# Sequence changes at the interface between a minibinder and an actinomycete AAA family ATPase

The target is an AAA family ATPase from Actinomycetes.

Target sequence: MRRYIVTGAPGSGKTAIVRALLARGYAVVDEAATDVLTREQQNGVAEPWREPGFLDAVIRLQQERQQRLPADGAVMQVFDQSPICTLTLARYCGLPITRELRTEVNRVVTNTIYQPAVFFVQHDGKIEPTVGGWCTTPDDAERFEELHRSVYQSMRVYELVDVPPMALEDRVDLIDEALQADEVRFSEEAWNY

Starting binder sequence: SEEEELREELVDLFVSLIFAYEFEDKLREKKGKDLEDGVRKVVEEFLEEIFEELLEKRGVDPDDIDIDEVLEEIVERVLEEVKKERQ

Here is the predicted structure of the unmutated complex.
Amino acid sequence: MRRYIVTGAPGSGKTAIVRALLARGYAVVDEAATDVLTREQQNGVAEPWREPGFLDAVIRLQQERQQRLPADGAVMQVFDQSPICTLTLARYCGLPITRELRTEVNRVVTNTIYQPAVFFVQHDGKIEPTVGGWCTTPDDAERFEELHRSVYQSMRVYELVDVPPMALEDRVDLIDEALQADEVRFSEEAWNY
Amino acid sequence: SEEEELREELVDLFVSLIFAYEFEDKLREKKGKDLEDGVRKVVEEFLEEIFEELLEKRGVDPDDIDIDEVLEEIVERVLEEVKKERQ
């Protein structure tokens, strides 16, 4: 199973890209944080992002979704965010980096759960609502993006494929073409062994 | 050698994860020998956390890796990075 991360700061346009990839027939795994937010609010927690266990709940749902097999025998999945984004959020907000968070990041890195090519959607100065309201200005998005890039790069197992600001269709084409090119390369390596 | 390349890869990964998790923040006020002892403790605890599972997943025989050499190299590199950041 080849698993690709599509990631980016709030306001980058990542959600629209991922939905367009789904419409093109890719298997997509949805971002966990919004669903955790909704679930906790339905349980009577007004501001779940202020609770100390919020990011651990996000990480548990991320792991659960990653371990679920695709129903149609797909050989490729596109993930909307990753545990690396959750780690970045903990660092950005000054929240505790718990053992549960570390355990999941350790697992995905050491087991090479995701492909090295990470599609990094760059923000263009727009603001979108965030879970918990931690990103309210273009400067917040820019600072998060810089930290997020730094975290991926420091791990040395990932290669960022930048997706710069441009028309939505062009961004989706860029990712789609990269996914197809990587599929060809992977198939050739399997046959040569 | 293949063993030296693997060891360097493991050291790079562990150093990267230690800083990604901000373990060095607990050592902010430590200096000299206290800093070195603190770094060693952090590295030892982290290695106990993931080392055997990583080797198993990579298909590496634990007898092919000198864990004490790996530990000392990680400690040295973490110390160098911490001291560099304080300048």
């Amino acid at each position: 199973m080849r698993r690709y991360i599509v990631t980016g700061a709030p306001g980058s346009g990542k959600t629209a890209i991922v939905r367009a990839l789904l419409a093109r027939g890719y298997a997509v795994v949805d971002e966990a944080a919004t669903d955790v937010l909704t679930r906790e609010q339905q349980n009577g927690v007004a501001e779940p992002w202020r609770e100390p266990g919020f990011l651990d709940a996000v990480i548990r749902l991320q792991q659960e979704r990653q371990q679920r097999l695709p129903a149609d025998g797909a050989v490729m999945q596109v993930f909307d965010q990753s545990p690396i984004c959750t780690l970045t959020l903990a660092r950005y907000c000054g929240l505790p980096i718990t053992r549960e968070l570390r355990t999941e990041v350790n697992r995905v890195v050491t087991n090479t759960i995701y492909q090295p090519a990470v599609f990094f959607v760059q923000h263009d100065g727009k603001i979108e609502p965030t879970v918990g309201g931690w990103c309210t200005t273009p400067d917040d998005a820019e600072r998060f993006e810089e930290l997020h890039r730094s975290v991926y790069q420091s791990m040395r197992v990932y290669e960022l494929v930048d997706v710069p600001p441009m028309a939505l269709e062009d961004r989706v084409d860029l990712i789609d073409e990269a996914l197809q090119a990587d599929e060809v390369r992977f198939s050739e390596e399997a046959w040569n062994y | 050698s293949e063993e030296e390349e693997l060891r360097e890869e493991l050291v790079d990964l562990f150093v990267s994860l230690i800083f990604a998790y901000e373990f060095e923040d607990k050592l902010r006020e430590k200096k000299g020998k206290d800093l070195e002892d603190g770094v060693r403790k952090v590295v030892e605890e982290f290695l106990e956390e993931i080392f055997e599972e990583l080797l198993e997943k990579r298909g590496v025989d634990p007898d092919d890796i000198d864990i004490d050499e790996v530990l000392e190299e990680i400690v040295e590199r973490v110390l160098e990075e911490v001291k560099k950041e304080r300048q």

Every structure and binding outcome described here was computed from modeled complexes of the target and binder; none was measured in the laboratory.

1. As for A20L and Y21R, made together on the starting design, the binder was predicted to end up binding much worse, and the starting design remained the incumbent. Both residues lie in the binder's first helix. Ala20 gave a backbone hydrogen bond to target Arg91. The side chain of Tyr21 packed against target Leu87, Ile97, Arg102, Val105 and Asn106, and it hydrogen-bonded to Asn106 and to the backbone of Arg102 and Asn106. The variant had no dependable modeled pose, so its new contacts cannot be read. Arginine probably suited this pocket poorly, since it lacks tyrosine's aromatic ring and brings positive charge near Arg102. The share owed to A20L is unknown.

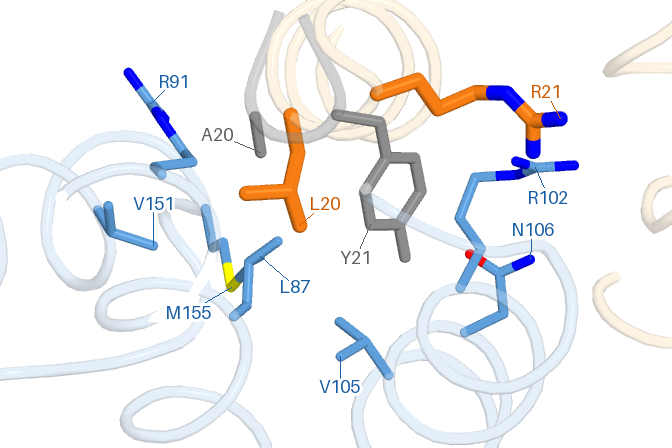
Close-up of A20L and Y21R laid onto the earlier design's pose, with the old side chains in gray, the new ones in orange and target residues, including Leu87, Arg102 and Asn106, in blue. Here and below, any dashes link polar atoms that lie close in one sampled model; only those that persist from model to model count as bonds in the text.

2. Affinity class for A20N and E22R, as predicted: badly compromised. The incumbent stood. Ala20 again supplied its backbone hydrogen bond to target Arg91, while Glu22, in the loop after the first helix, packed on Arg91 and Ile97 and formed a salt bridge with Arg91. The model gave no reliable placement for the variant. E22R put a positive charge where a negative one had faced Arg91, so repulsion is a likely contributor, although A20N was changed at the same time.

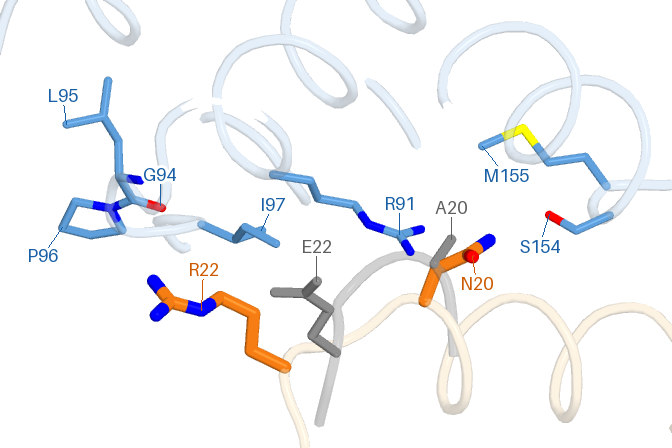
Close-up of A20N and E22R laid onto the earlier design's pose, with target Arg91, Ile97 and neighboring residues.

3. Predicted effect of L13E and L54T on target engagement: greatly reduced relative to the incumbent, which was kept. Leu13, in the first helix, had made light contact with target Val109, Met155 and Val157; Glu13 only grazed Val109 and Thr110. Leu54, in a loop, had packed on Thr110, and the smaller Thr54 made only slight contact there. Leu17 gained packing on Val109, which did not compensate. A charged side chain is a poor match for valine and methionine, and this may have contributed, but the pair does not show which mutation did more harm.

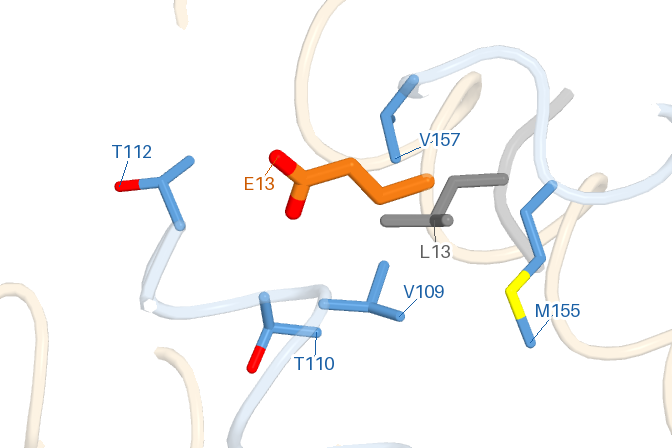
Close-up of L13E, with target Val109, Thr110, Met155 and Val157 among the residues drawn.

4. Computed for E22Q: tighter binding to the target. This single mutation was carried forward, and the design containing it became the incumbent. Gln22 kept the packing on target Arg91 and Ile97 but gave up the salt bridge with Arg91. Elsewhere, binder Glu52 gained a salt bridge with target Arg99 and Glu53 gained packing on Arg107, while Lys57 lost its packing on Asn111. A neutral polar side chain may sit more comfortably beside both Ile97 and Arg91, and the new contacts in the third helix may also have helped.

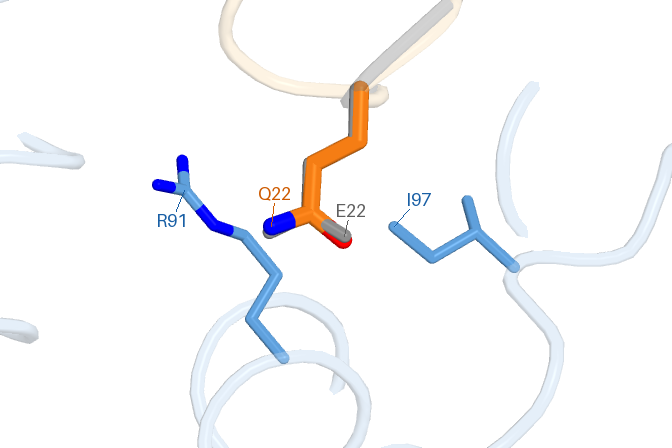
Close-up of E22Q, with target Arg91 and Ile97.

5. The E49Y variant was predicted to leave this binder much less able to bind the target, and the incumbent was unchanged. Glu49, in the third helix, had packed on target Arg99 and formed salt bridges with Arg99 and Arg102. Tyr49 held no lasting contact. The salt bridge between Glu52 and Arg99 also disappeared, as did the packing of Ile50 on Thr110. Ser16 gained packing on Arg156, and Lys57 on Asn111. The likeliest reason for the decline is the loss of negative charge opposite two arginines.

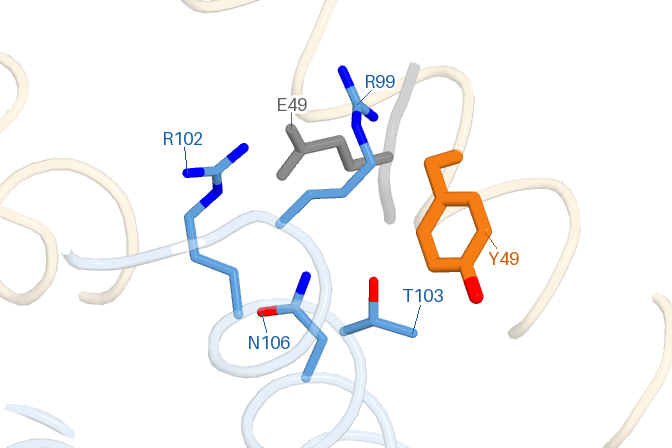
Close-up of E49Y, with target Arg99, Arg102, Thr103 and Asn106.

6. As for S16D and E81L, the binder was predicted to end up binding much worse, so neither was adopted. The side chain of Ser16, in the first helix, had hydrogen-bonded to the backbone of target Ser154. Glu81, in the fourth helix, had no steady contact with the target. With no trustworthy pose for the variant, the contacts do not explain the result or divide it between the two mutations.

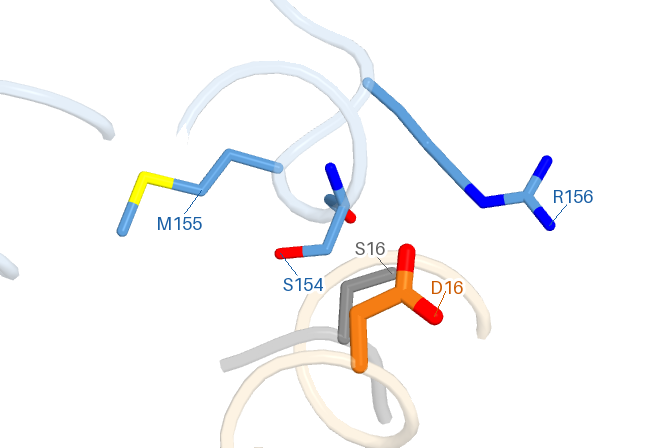
Close-up of S16D laid onto the earlier design's pose, with target Ser154, Met155 and Arg156.

7. Affinity class for S16D alone, as predicted: compromised. The incumbent was retained. Asp16 packed on target Ser154 and Arg156 and formed a salt bridge with Arg156, but the hydrogen bond to the backbone of Ser154 was gone. Binder Arg77 now lay close to Arg156, a pairing of like charges, and Glu52 lost its salt bridge with Arg99. The new attraction at Arg156 apparently did not repay these losses.

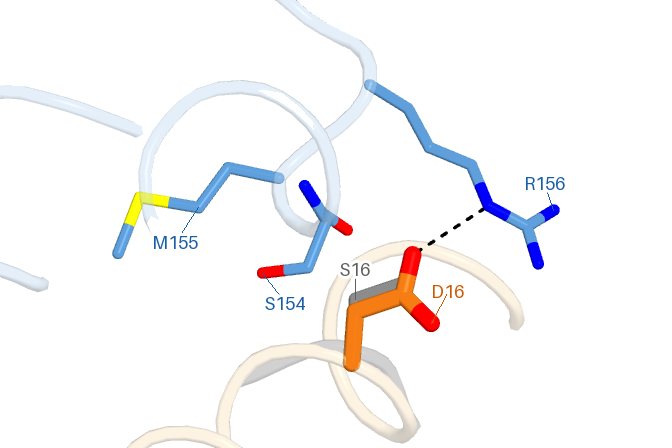
Close-up of S16D, with target Ser154, Met155 and Arg156.

8. Predicted effect of S16D and F19I on target engagement: greatly reduced relative to the incumbent, which stayed in place. Ser16 had its hydrogen bond to the backbone of target Ser154, and Phe19, also in the first helix, had only light contact with Arg91. The variant had no pose firm enough to interpret. S16D had already been unfavorable alone; the larger drop here hints that F19I added to the harm, but the contacts give no reason.

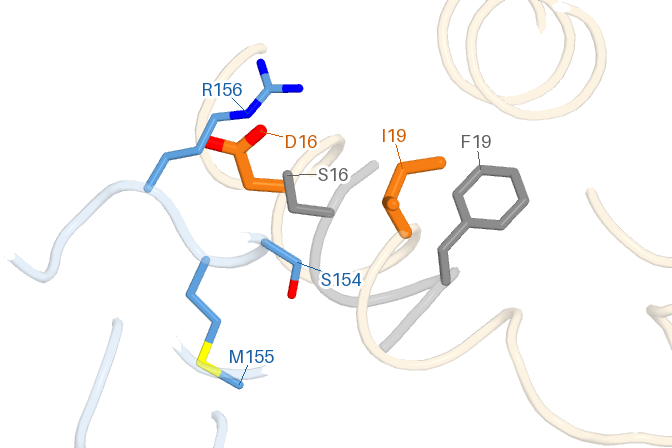
Close-up of S16D and F19I, with target Ser154, Met155 and Arg156.

9. Computed for E49T and E53A: much weaker binding to the target. The incumbent was not replaced. In the third helix, Glu49 had packed on target Arg99 and bridged Arg99 and Arg102, while Glu53 had packed on Arg107 and hydrogen-bonded to Asn111. The variant's own contacts could not be assigned with confidence. Both mutations removed negative charge from a region rich in arginine, which probably hurt, though their effects cannot be separated.

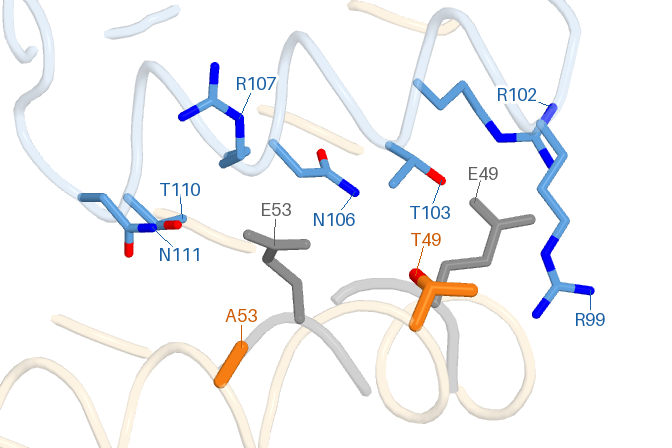
Close-up of E49T and E53A, with target Arg99, Arg102, Arg107 and Asn111 among the residues drawn.

10. The K57F and R77E variant was predicted to leave this binder better able to bind the target. Both mutations were carried forward alongside E22Q, giving a new incumbent. Residue 57, in a loop, and residue 77, in the fourth helix, had no steady target contact before or after. The changes appeared nearby: Glu53 gained packing on target Thr103 and exchanged its earlier hydrogen bond to Asn111 for one from its backbone, and Leu55 added a backbone hydrogen bond to Asn111. The contacts do not show how the mutations led to this, or which one mattered.

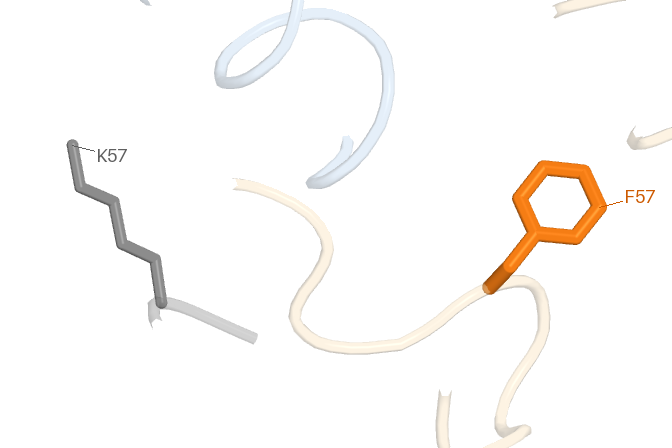
Close-up of K57F, with the old binder laid onto the new pose; no target residue is close enough to be drawn.

11. As for S16D on the new incumbent, the binder was predicted to end up binding much worse, and serine was kept. Ser16 now hydrogen-bonded to target Arg156 as well as to the backbone of Ser154. The aspartate variant had no dependable pose. Its negative charge might be expected to attract Arg156, yet any such benefit was evidently not enough.

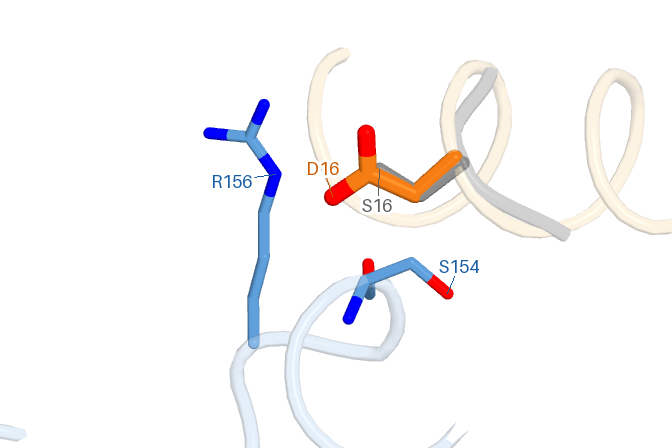
Close-up of S16D laid onto the earlier design's pose, with target Ser154 and Arg156.

12. Affinity class for S16D and E49D, as predicted: badly compromised. The incumbent held. Ser16 had its two hydrogen bonds, and Glu49 packed on target Arg99 while bridging Arg99 and Arg102. No interpretable pose emerged. S16D alone had been just as unfavorable in broad terms, so the pair says little about the shorter acid at position 49.

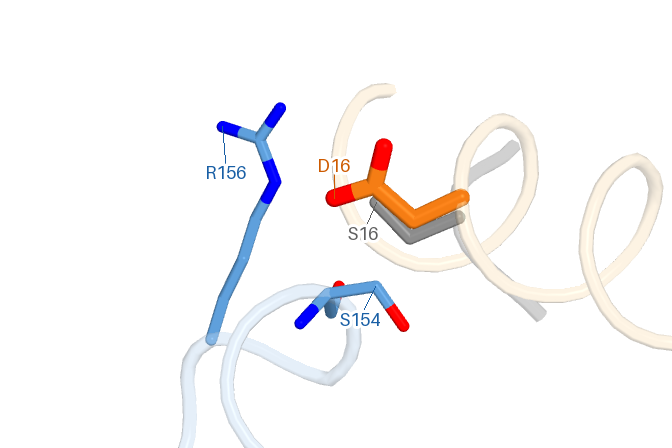
Close-up of S16D laid onto the earlier design's pose, with target Ser154 and Arg156.

13. Predicted effect of E53K on target engagement: greatly reduced relative to the incumbent, which was retained. Glu53 had packed on target Thr103 and Arg107 and given a backbone hydrogen bond to Asn111. The lysine variant could not be placed reliably. As a single mutation, it does implicate this position, and the likely reason is repulsion between the new positive charge and Arg107.

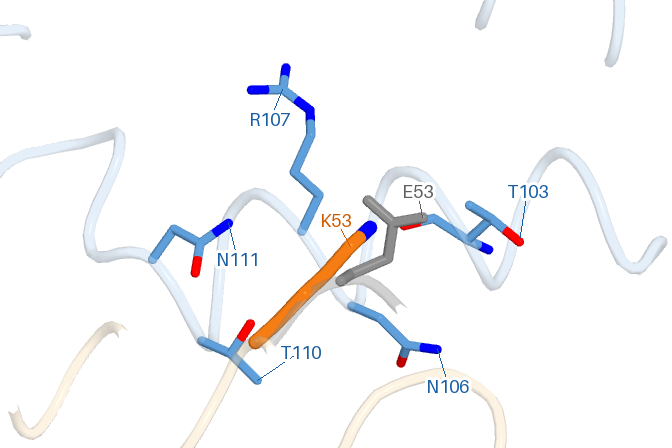
Close-up of E53K laid onto the earlier design's pose, with target Thr103, Arg107 and Asn111 among the residues drawn.

14. Computed for E49D and E81L: much weaker binding to the target. Neither was kept. Asp49 preserved the salt bridge with target Arg99 but lost the packing there and the salt bridge with Arg102. Residue 81 had no steady contact in either form. Glu53 lost its packing on Thr103, and both Glu53 and Leu55 lost their backbone hydrogen bonds to Asn111. Aspartate's shorter side chain may reach the two arginines less well, but E81L could also have contributed.

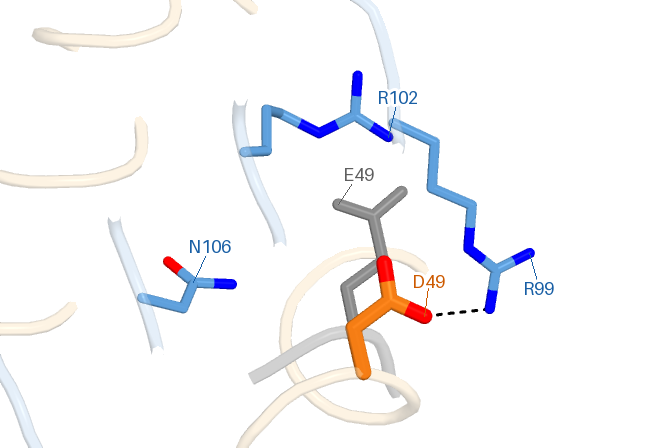
Close-up of E49D, with target Arg99, Arg102 and Asn106.

15. The S16D and F19I variant, now tried on the newer incumbent, was predicted to leave this binder much less able to bind the target, and the incumbent was unchanged. Ser16 lost the setting in which it had hydrogen-bonded to target Arg156 and the backbone of Ser154; Phe19 had only brushed Arg91. There was again no reliable pose. Since S16D alone had fared about as badly on this background, no separate effect of F19I can be drawn from the pair.

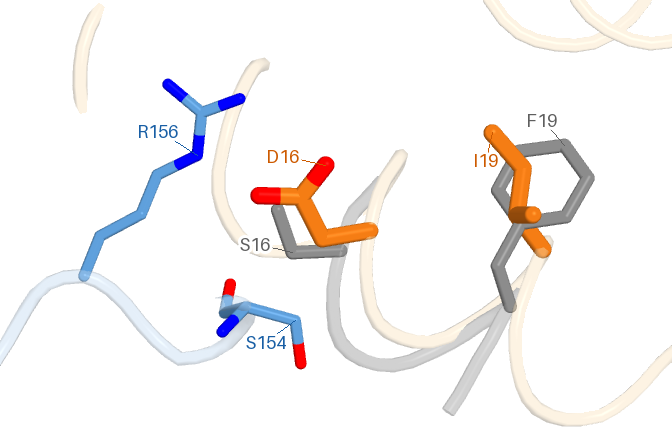
Close-up of S16D and F19I laid onto the earlier design's pose, with target Ser154 and Arg156.

16. As for S16D and F23G, the binder was predicted to end up binding much worse, and the incumbent stayed. Here the whole pose shifted. Asp16 packed on target Leu87 and formed salt bridges with Arg91 and Arg102, while Gly23, at the second helix, only skimmed Asn106 where Phe23 had packed on Arg102. Ala20 gained packing on Met155, but Leu13 lost Val109, Tyr21 lost Ile97 and Gln22 lost Arg91. Glycine has no side chain to replace phenylalanine's packing, a plausible part of the decline that cannot be separated from S16D.

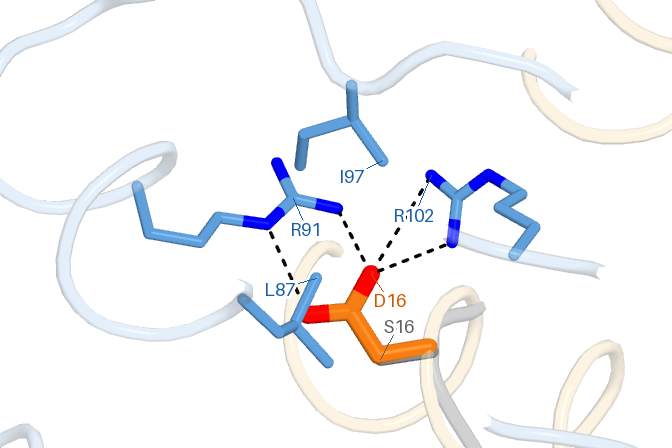
Close-up of S16D, with the old binder laid onto the new pose and target Leu87, Arg91, Ile97 and Arg102 drawn.

17. Affinity class for D25E, as predicted: compromised. Aspartate was kept. Residue 25, in the second helix, had no steady target contact in either form. Phe57 gained packing on target Thr110 and Asn111, but Leu13 lost its packing on Val109, Glu52 its salt bridge with Arg99 and Glu53 its packing on Thr103. These losses fit the weaker prediction, though the contacts do not show how a change at position 25 caused them.

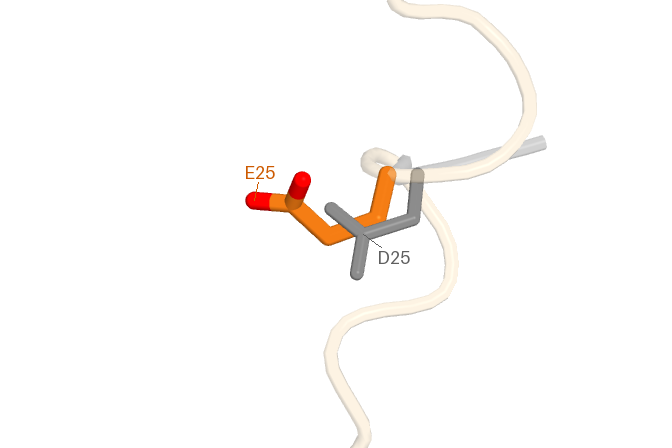
Close-up of D25E; no target residue is close enough to be drawn.

The best design overall was therefore the incumbent carrying E22Q, K57F and R77E. It was predicted to bind far better than the starting design, with a confidently modeled interface.

Final binder sequence: SEEEELREELVDLFVSLIFAYQFEDKLREKKGKDLEDGVRKVVEEFLEEIFEELLEFRGVDPDDIDIDEVLEEIVEEVLEEVKKERQ

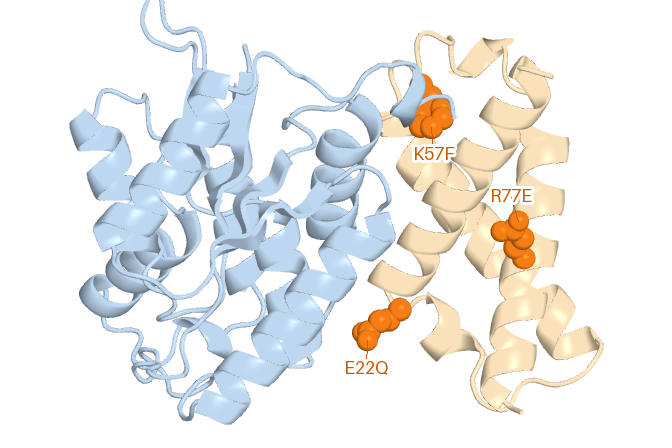
The whole final complex, with the target in pale blue, the binder in pale orange and the side chains that differ from the start as orange spheres.

For this target, the predictions favor a binder that matches its arginines with well-placed acids and its less polar patches with hydrophobic side chains. In the third helix, Glu49 faces Arg99 and Arg102, and Glu53 lies against Arg107. Single changes to tyrosine at 49 and lysine at 53 were both strongly unfavorable, so losing or reversing negative charge here is best avoided. Aspartate at 49 was tested only in pairs, leaving the cost of a shorter acid uncertain.

Negative charge is not favored everywhere. At position 16, a small, neutral serine that hydrogen-bonds to the backbone of Ser154 was preferred to aspartate on both backgrounds, even though Arg156 is nearby. At position 22, neutral glutamine was preferred to glutamate beside Arg91 and Ile97; arginine there looks doubtful but was tested only with A20N.

In the first helix, Tyr21 fills a mixed pocket with both packing and hydrogen bonds, and Leu13 meets Val109 and Met155. Leu54 adds packing on Thr110, and Phe23 on Arg102. Keeping an aromatic side chain at 21 and 23 and a hydrophobic one at 13 and 54 is a reasonable reading, but a tentative one, because these positions were changed only in pairs. Finally, residues without direct contact still matter: K57F with R77E was favorable and D25E was not, so such positions deserve testing rather than assumption.